The target is a DUF4180 domain-containing protein from Alphaproteobacteria.

Target sequence: MSTYTLPAAGPPIATEDDARDVVGDALGQGAELVVIPVERLSPDFFRLGTGLAGAVLQKFTNYRLRVAIVGDISAYAAKSAPLRDFVRESNRRGEVRFLASEAEL

Starting nanobody, numbered sequentially along the chain: EVQLVESGGGVVQPGGSLRLSCVASRIIVSYDVMAWYRQTPGNQRDWLATIPPSGDTLYADSVKGRFTVSRDNAKNTVYLQMNSLRPEDTALYYCRDRDDKYWGQGTLVTVSS

Backbone model:
């Protein structure tokens, strides 16, 4: 499986347009999996009421790109039952996975 | 199994235009992620353009503004409109269903004076 891994350093993905740019880079490399470190996501991504997670992730799934979000999200998850539910269902479906580390890929 | 047939290639002068067609069977192009690639001898295939079910098309920087991907659902066909062609656009052009990883047979475009 061809993989495009974003570096941990860099501007956060904070808009649909940011996600679209990442998708273009992934398609240009022939990637099937995009690995996104948690630090590359705006904190608003983890606040489900903003709609950002849906908007961003839909861009990837619209182009049949799988996504792995890698890093510690426990601080976000501790204070949001909707986020915990979303992460659990997302991991169950497997198209978008939330993983503690790259070792879990 | 998915079958893809590209056509519309030919010889054109620099600055010219061509429209490539990709007729699909055993998939419905409007439900799948369809893409165009090109290849020169001895090189990897280069991604050019993608049209997903939503119609929100994406283009490689090298062709943005010059190439347009579209589809005709009634004919189950994807098109690549190529304008302002340059000698470096000379290549074998392929259509692909991204989900099934099948390649079409290709159609040759030659841009030369």
């Amino acid at each position: 499986m061809s993989t495009y891994t974003l570096p941990a350093a860099g501007p956060p993905i904070a808009t649909e347009d940011d996600a679209r740019d990442v998708v273009g880079d992934a398609l240009g490399q022939g990637a099937e999996l995009v690995v996104i470190p948690v630090e590359r996501l705006s904190p608003d991504f983890f606040r489900l009421g903003t709609g950002l997670a849906g908007a961003v992730l839909q861009k990837f799934t619209n182009y049949r790109l799988r996504v792995a979000i890698v890093g510690d999200i426990s601080a976000y998850a501790a204070k949001s039952a909707p986020l915990r539910d979303f992460v659990r269902e997302s991991n169950r479906r497997g198209e978008v996975r939330f993983l503690a580390s790259e070792a879990e890929l | 199994e998915v079958q893809l047939v590209e056509s519309g290639g030919g010889v054109v002068q620099p600055g010219g235009s061509l429209r490539l067609s990709c007729v699909a069977s055993r998939i419905i192009v409007s439900y799948d992620v369809m893409a165009w690639y090109r290849q020169t001898p001895g090189n990897q295939r280069d991604w050019l353009a993608t049209i997903p079910p939503s119609g929100d098309t994406l283009y490689a920087d090298s062709v943005k503004g010059r190439f347009t991907v579209s589809r005709d659902n009634a004919k189950n066909t994807v098109y690549l409109q190529m304008n302002s062609l340059r000698p470096e656009d000379t290549a074998l052009y392929y259509c692909r269903d991204r989900d099934d990883k099948y390649w079409g047979q290709g159609t040759l475009v030659t841009v030369s004076s």

Nothing here is measured: the structures and all effects on binding are computed predictions.

The first candidate changes Y to W at position 31, in the binder's CDR1, and its predicted affinity for the target falls. In the starting design, Y31 hydrogen-bonds to target R64 through its backbone. Tryptophan has the same backbone, yet the candidate cannot be placed reliably on the target, and the contacts do not explain why. The starting design remains the template for further edits.

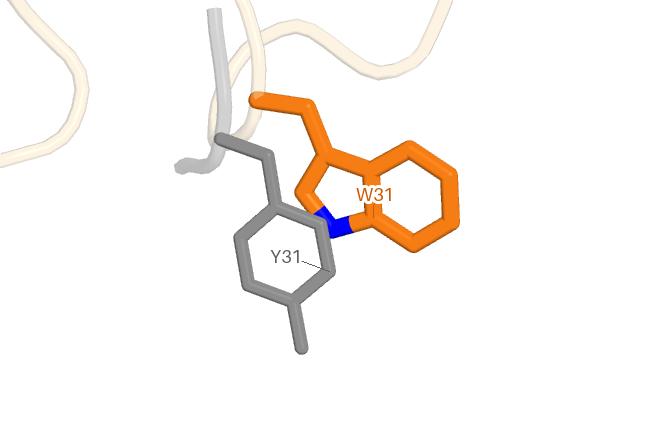
Y to W at position 31, with the old side chain gray and the new one orange; target residues, blue in the close-ups, are too distant to appear here. Here and below, any dashes link polar atoms that lie close in one sampled model; the text counts only contacts that most of the models share.

With L to K at position 58, in CDR2, the binder is expected to bind worse. L58 lies against target R20, V23 and Y63, while the lysine candidate has no dependable placement. A positive charge is probably unwelcome on this largely nonpolar patch beside an arginine.

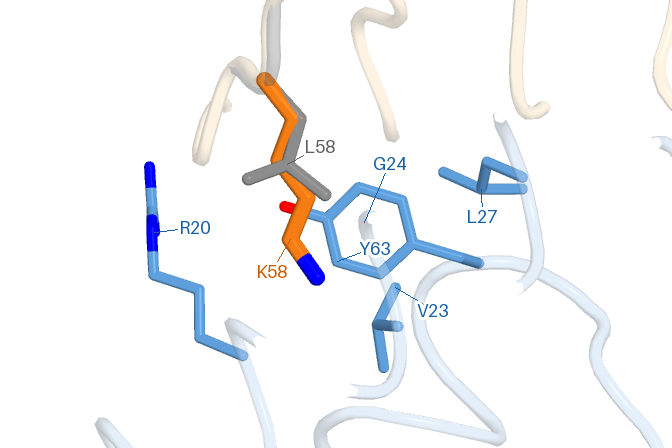
L to K at position 58, overlaid on the template's pose, with target R20, V23, L27 and Y63.

Against the target, D to Q at position 99, in CDR3, makes for an essentially unchanged binder in the prediction. D99 rests against target R64 and forms a salt bridge with it. Neutral glutamine keeps the contact without the charge pairing, so this bridge appears dispensable. The template keeps D99.

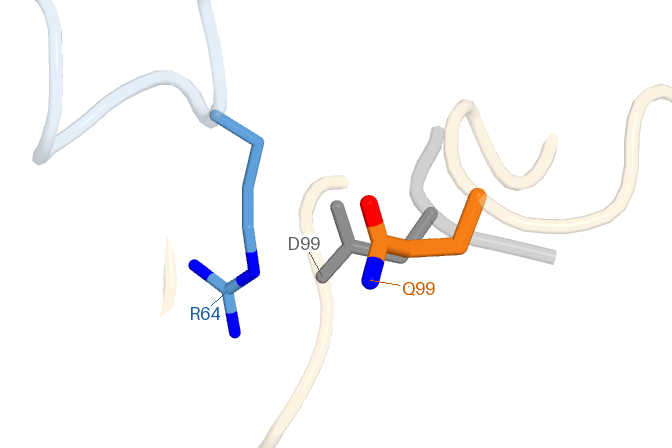
D to Q at position 99, beside target R64.

The candidate with D to Y at position 99 is predicted to bind less strongly than the template. No trustworthy arrangement replaces the one in which D99 meets target R64. Since glutamine also removes the charge and is tolerated, the bulk of the ring is the likelier problem.

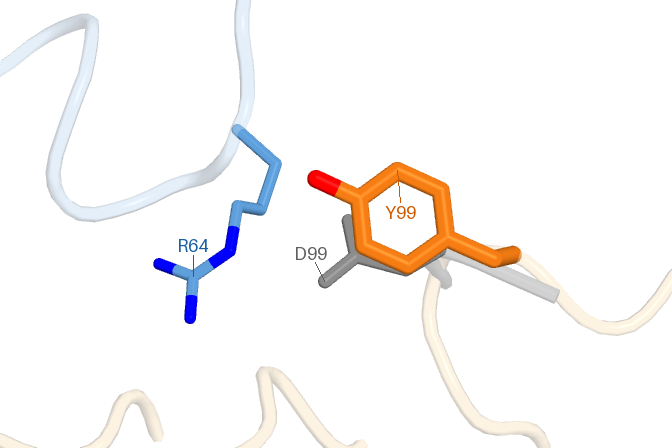
D to Y at position 99, overlaid on the template's pose, with target R64.

Two CDR2 edits together, P to A at position 53 and L to R at position 58, destabilize the modelled complex. P53 only grazes target N62 and R64, whereas L58 sits firmly against target R20, V23 and Y63. The candidate's placement is uncertain. Arginine may suit that patch as poorly as lysine does, but the effects of the two edits cannot be separated.

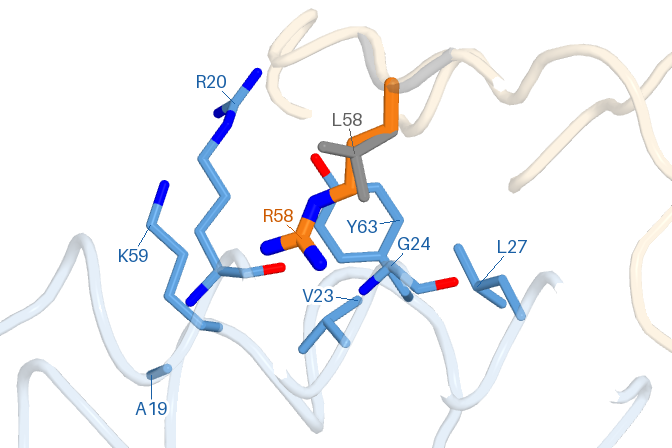
L to R at position 58, overlaid on the template's pose, with target R20, V23, L27, K59 and Y63.

Changing L to N at position 58 decreases the binder's predicted affinity. Again, the leucine's contacts with target R20, V23 and Y63 give way to an unreliable placement. Asparagine is polar but uncharged, which suggests that this position needs a hydrophobic side chain and that avoiding positive charge is not enough.

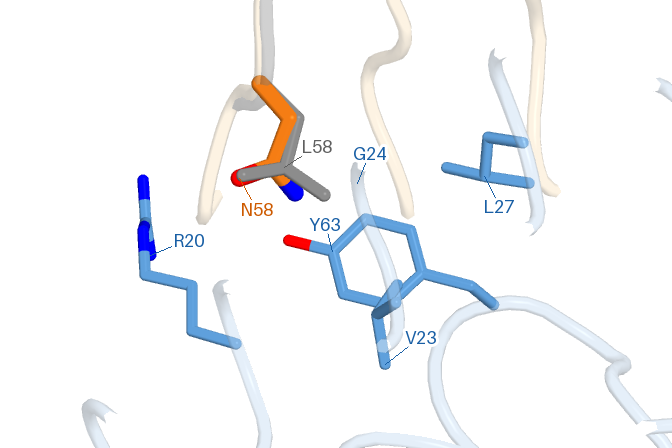
L to N at position 58, overlaid on the template's pose, with target R20, V23, L27 and Y63.

As for D to G at position 56, in CDR2, the binder ends up with weaker predicted binding. D56 forms salt bridges with target R20 and K59, and its backbone hydrogen-bonds to target Y63. Glycine removes the carboxylate and makes the loop more flexible, either of which could explain why no clear binding mode emerges.

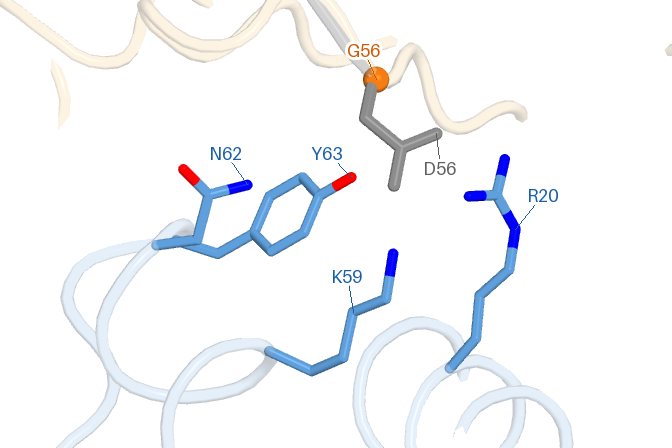
D to G at position 56, overlaid on the template's pose, with target R20, K59, N62 and Y63.

S to D at position 54, also in CDR2, makes for a better binder in the model. Serine and aspartate both hydrogen-bond to target N62, so the contacts alone do not account for the gain. A carboxylate may accept that bond more strongly, or complement the positive charge in this region of the target. This candidate becomes the template.

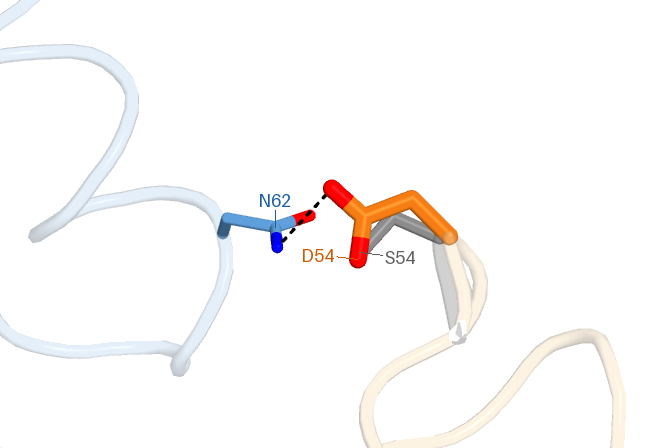
S to D at position 54, beside target N62.

With D to F at position 56, the candidate is expected to bind less strongly than the new template. Phenylalanine cannot reproduce the aspartate's salt bridges to target R20 and K59, and the binder's position becomes uncertain. Nonpolar bulk seems a poor substitute for negative charge here.

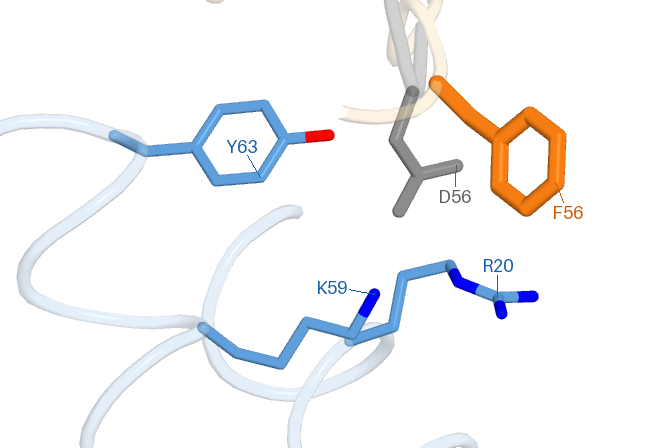
D to F at position 56, with target R20, K59 and Y63.

D to Y at position 56 destabilizes the predicted complex too. Tyrosine offers a hydroxyl but no charge to pair with target R20 and K59, and this candidate also lacks a credible placement. Small and large replacements fail alike, pointing to the missing carboxylate as the common cause.

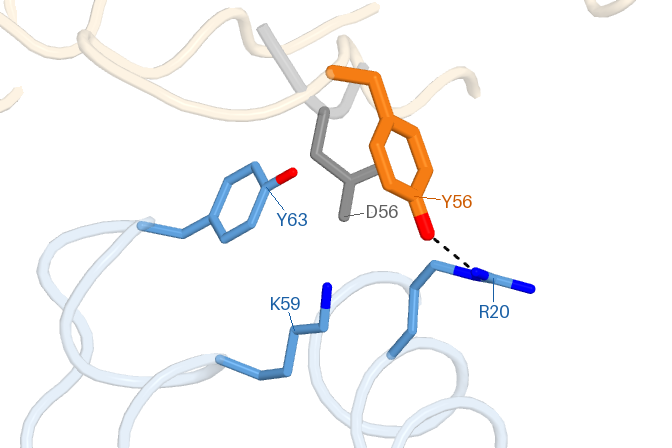
D to Y at position 56, with target R20, K59 and Y63.

Within CDR1, V to Q at position 33 sharply decreases predicted affinity. V33 nestles against target Y63 and R64, while the glutamine candidate finds no reliable fit. A longer, polar side chain probably cannot be accommodated where the compact valine sits. The template keeps V33.

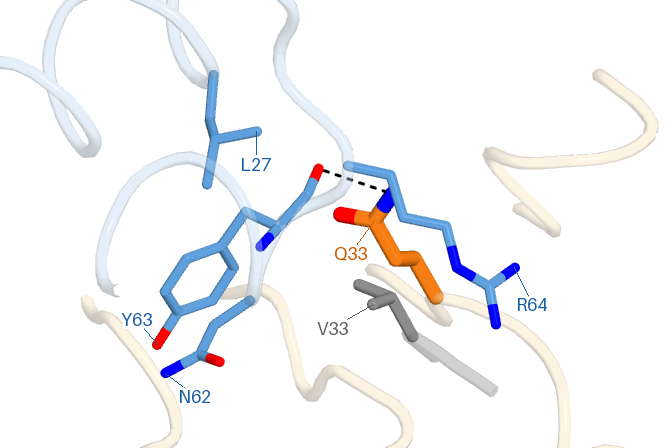
V to Q at position 33, with target L27, N62, Y63 and R64.

With Y to L at position 31 and L to I at position 58 together, the binder is predicted to bind better. L31 retains the backbone hydrogen bond to target R64, and I58 meets the same target residues as leucine: R20, V23 and Y63. Elsewhere, binder D54 loses its hydrogen bond to target N62, and binder D56 its salt bridge to target K59. These contacts do not explain the gain, and neither edit can be credited alone, although isoleucine does keep position 58 hydrophobic. Both edits enter the template.

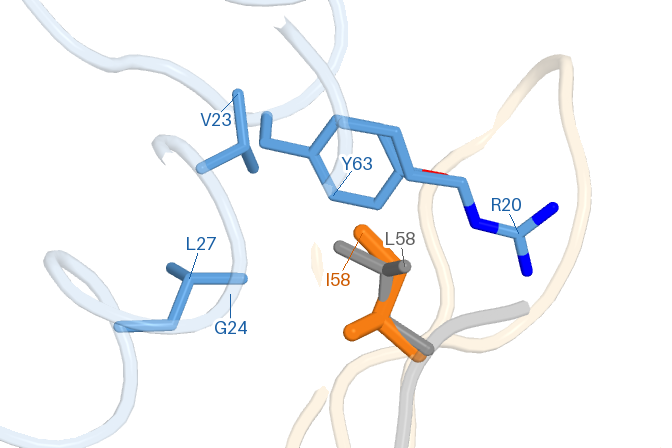
L to I at position 58, with target R20, V23, L27 and Y63.

V to R at position 33 makes for a far worse binder in the prediction. The valine's close fit against target Y63 and R64 is replaced by no dependable arrangement. Repulsion from target R64 may contribute, but neutral glutamine also fares very badly, so length and polarity are the likelier shared faults.

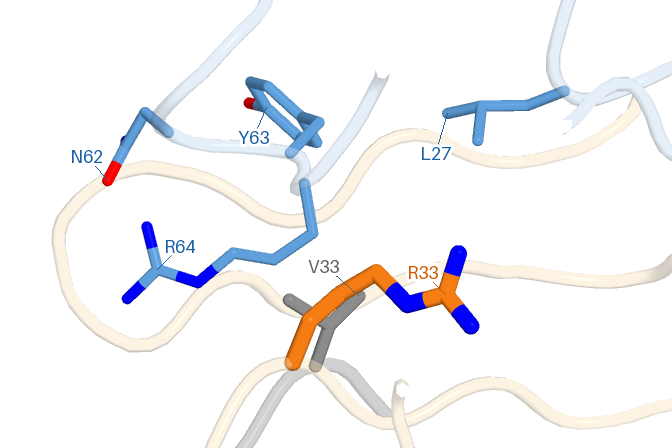
V to R at position 33, with target L27, N62, Y63 and R64.

The candidate with R to V at position 98, in CDR3, has weaker computed binding than the template. R98 hydrogen-bonds to the backbone of target A31 and Y63. Valine is short, has no side-chain donors and only brushes target R64, while binder V33 also loses contact with target Y63. The arginine's reach and hydrogen bonds apparently help seat the binder, and the template retains it.

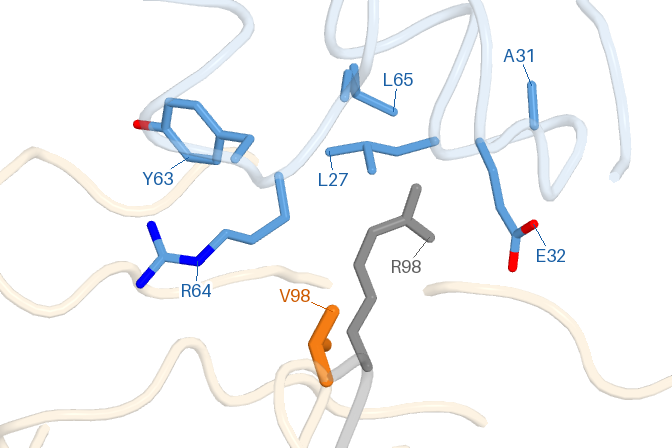
R to V at position 98, with target L27, A31, Y63 and R64.

P to A at position 52, in CDR2, greatly stabilizes the modelled complex. In the template, proline touches target Y63, whereas alanine lies against both N62 and Y63. Binder D54 regains its hydrogen bond to target N62, binder D56 regains its salt bridge to target K59, and the binder's framework residue W47 now meets target G24. Removing the rigid ring plausibly lets the loop settle closer to the target. This candidate becomes the template.

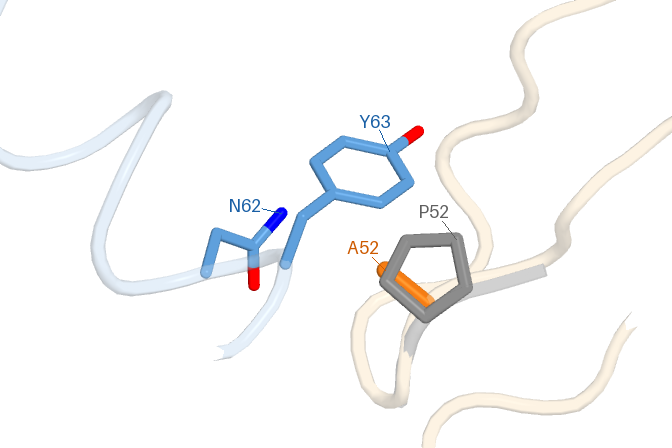
P to A at position 52, with target N62 and Y63.

Changing L to F at position 31 increases predicted affinity. The leucine's backbone hydrogen bond to target R64 disappears, and F31 makes no lasting contact with the target. Instead, binder D32 forms a salt bridge with target R64, as binder D99 loses both its bridge and its contact with that residue. Binder I58 gains contact with target L27, while binder R98 loses it. The benefit therefore seems indirect, perhaps arising from the shape of CDR1, and the contacts do not reveal why phenylalanine helps where tryptophan does not. F31 joins the template.

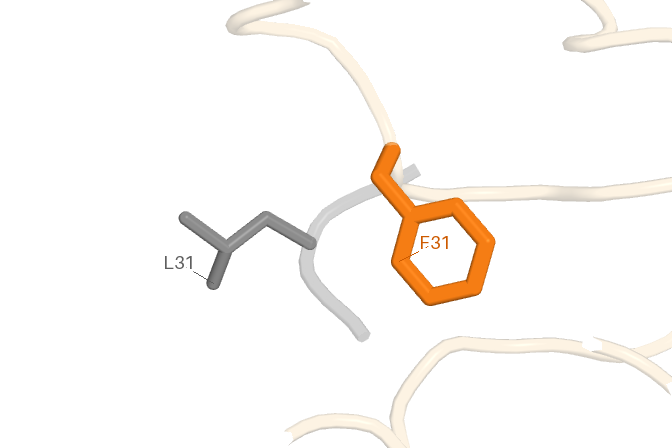
L to F at position 31, with the previous binder overlaid on the new pose and no target residue near enough to show.

As for D to Q at position 32, in CDR1, the binder is expected to bind worse. The aspartate's salt bridge to target R64 is lost, and glutamine holds no steady contact. Binder D99 resumes its bridge to target R64 and binder R98 returns to target L27, but binder A52 parts from target N62 and binder I58 from target L27. D32 thus appears to be the better partner for the target's arginine, and the template keeps it.

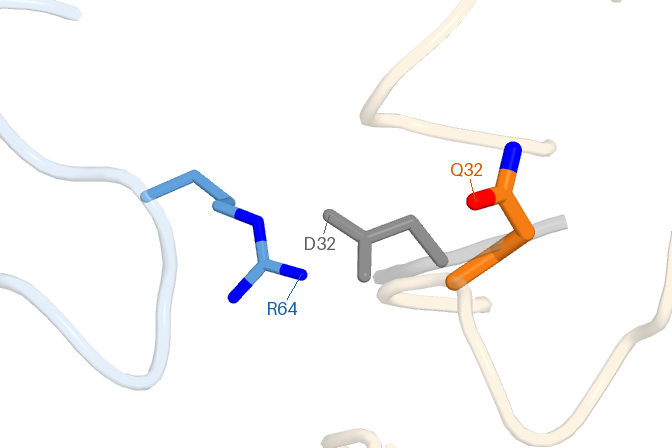
D to Q at position 32, beside target R64.

The best design carries Y to F at position 31, P to A at position 52, S to D at position 54 and L to I at position 58. It is predicted to bind far better than the starting nanobody, with a confidently modelled interface.

Final sequence: EVQLVESGGGVVQPGGSLRLSCVASRIIVSFDVMAWYRQTPGNQRDWLATIAPDGDTIYADSVKGRFTVSRDNAKNTVYLQMNSLRPEDTALYYCRDRDDKYWGQGTLVTVSS

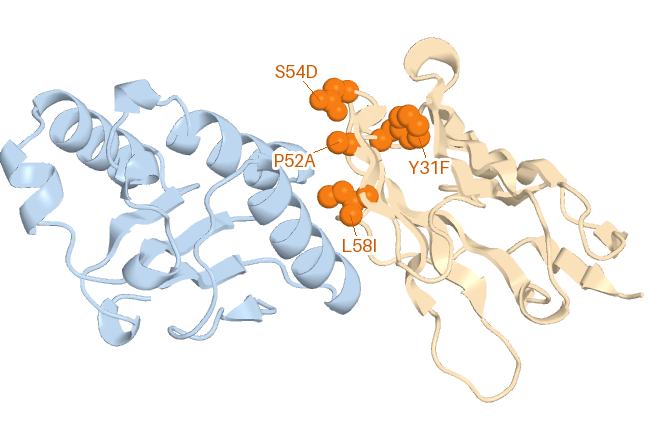
The final complex, with the target pale blue, the binder pale orange and the side chains that differ from the start as orange spheres.

Against this target, the predictions favor a binder that surrounds target Y63 with compact side chains and pairs the nearby positive residues with aspartates. Binder position 33 suits valine, position 52 suits alanine much better than proline, and position 58 suits leucine or isoleucine against the target's R20, V23 and Y63. Binder W47 and T50, both left unedited, help cover target L27. Among the binder's polar residues, D56 pairs with target R20 and K59, D32 pairs with target R64, D54 hydrogen-bonds to target N62, and R98 reaches the backbone of target A31. Phenylalanine is favored at binder position 31, apparently for an indirect effect.

In the binder, the predictions argue most strongly against long polar or charged side chains at position 33. They also disfavor polar or positive residues at 58, removal of the negative charge at 32 or 56, valine at 98, tryptophan at 31 and tyrosine at 99.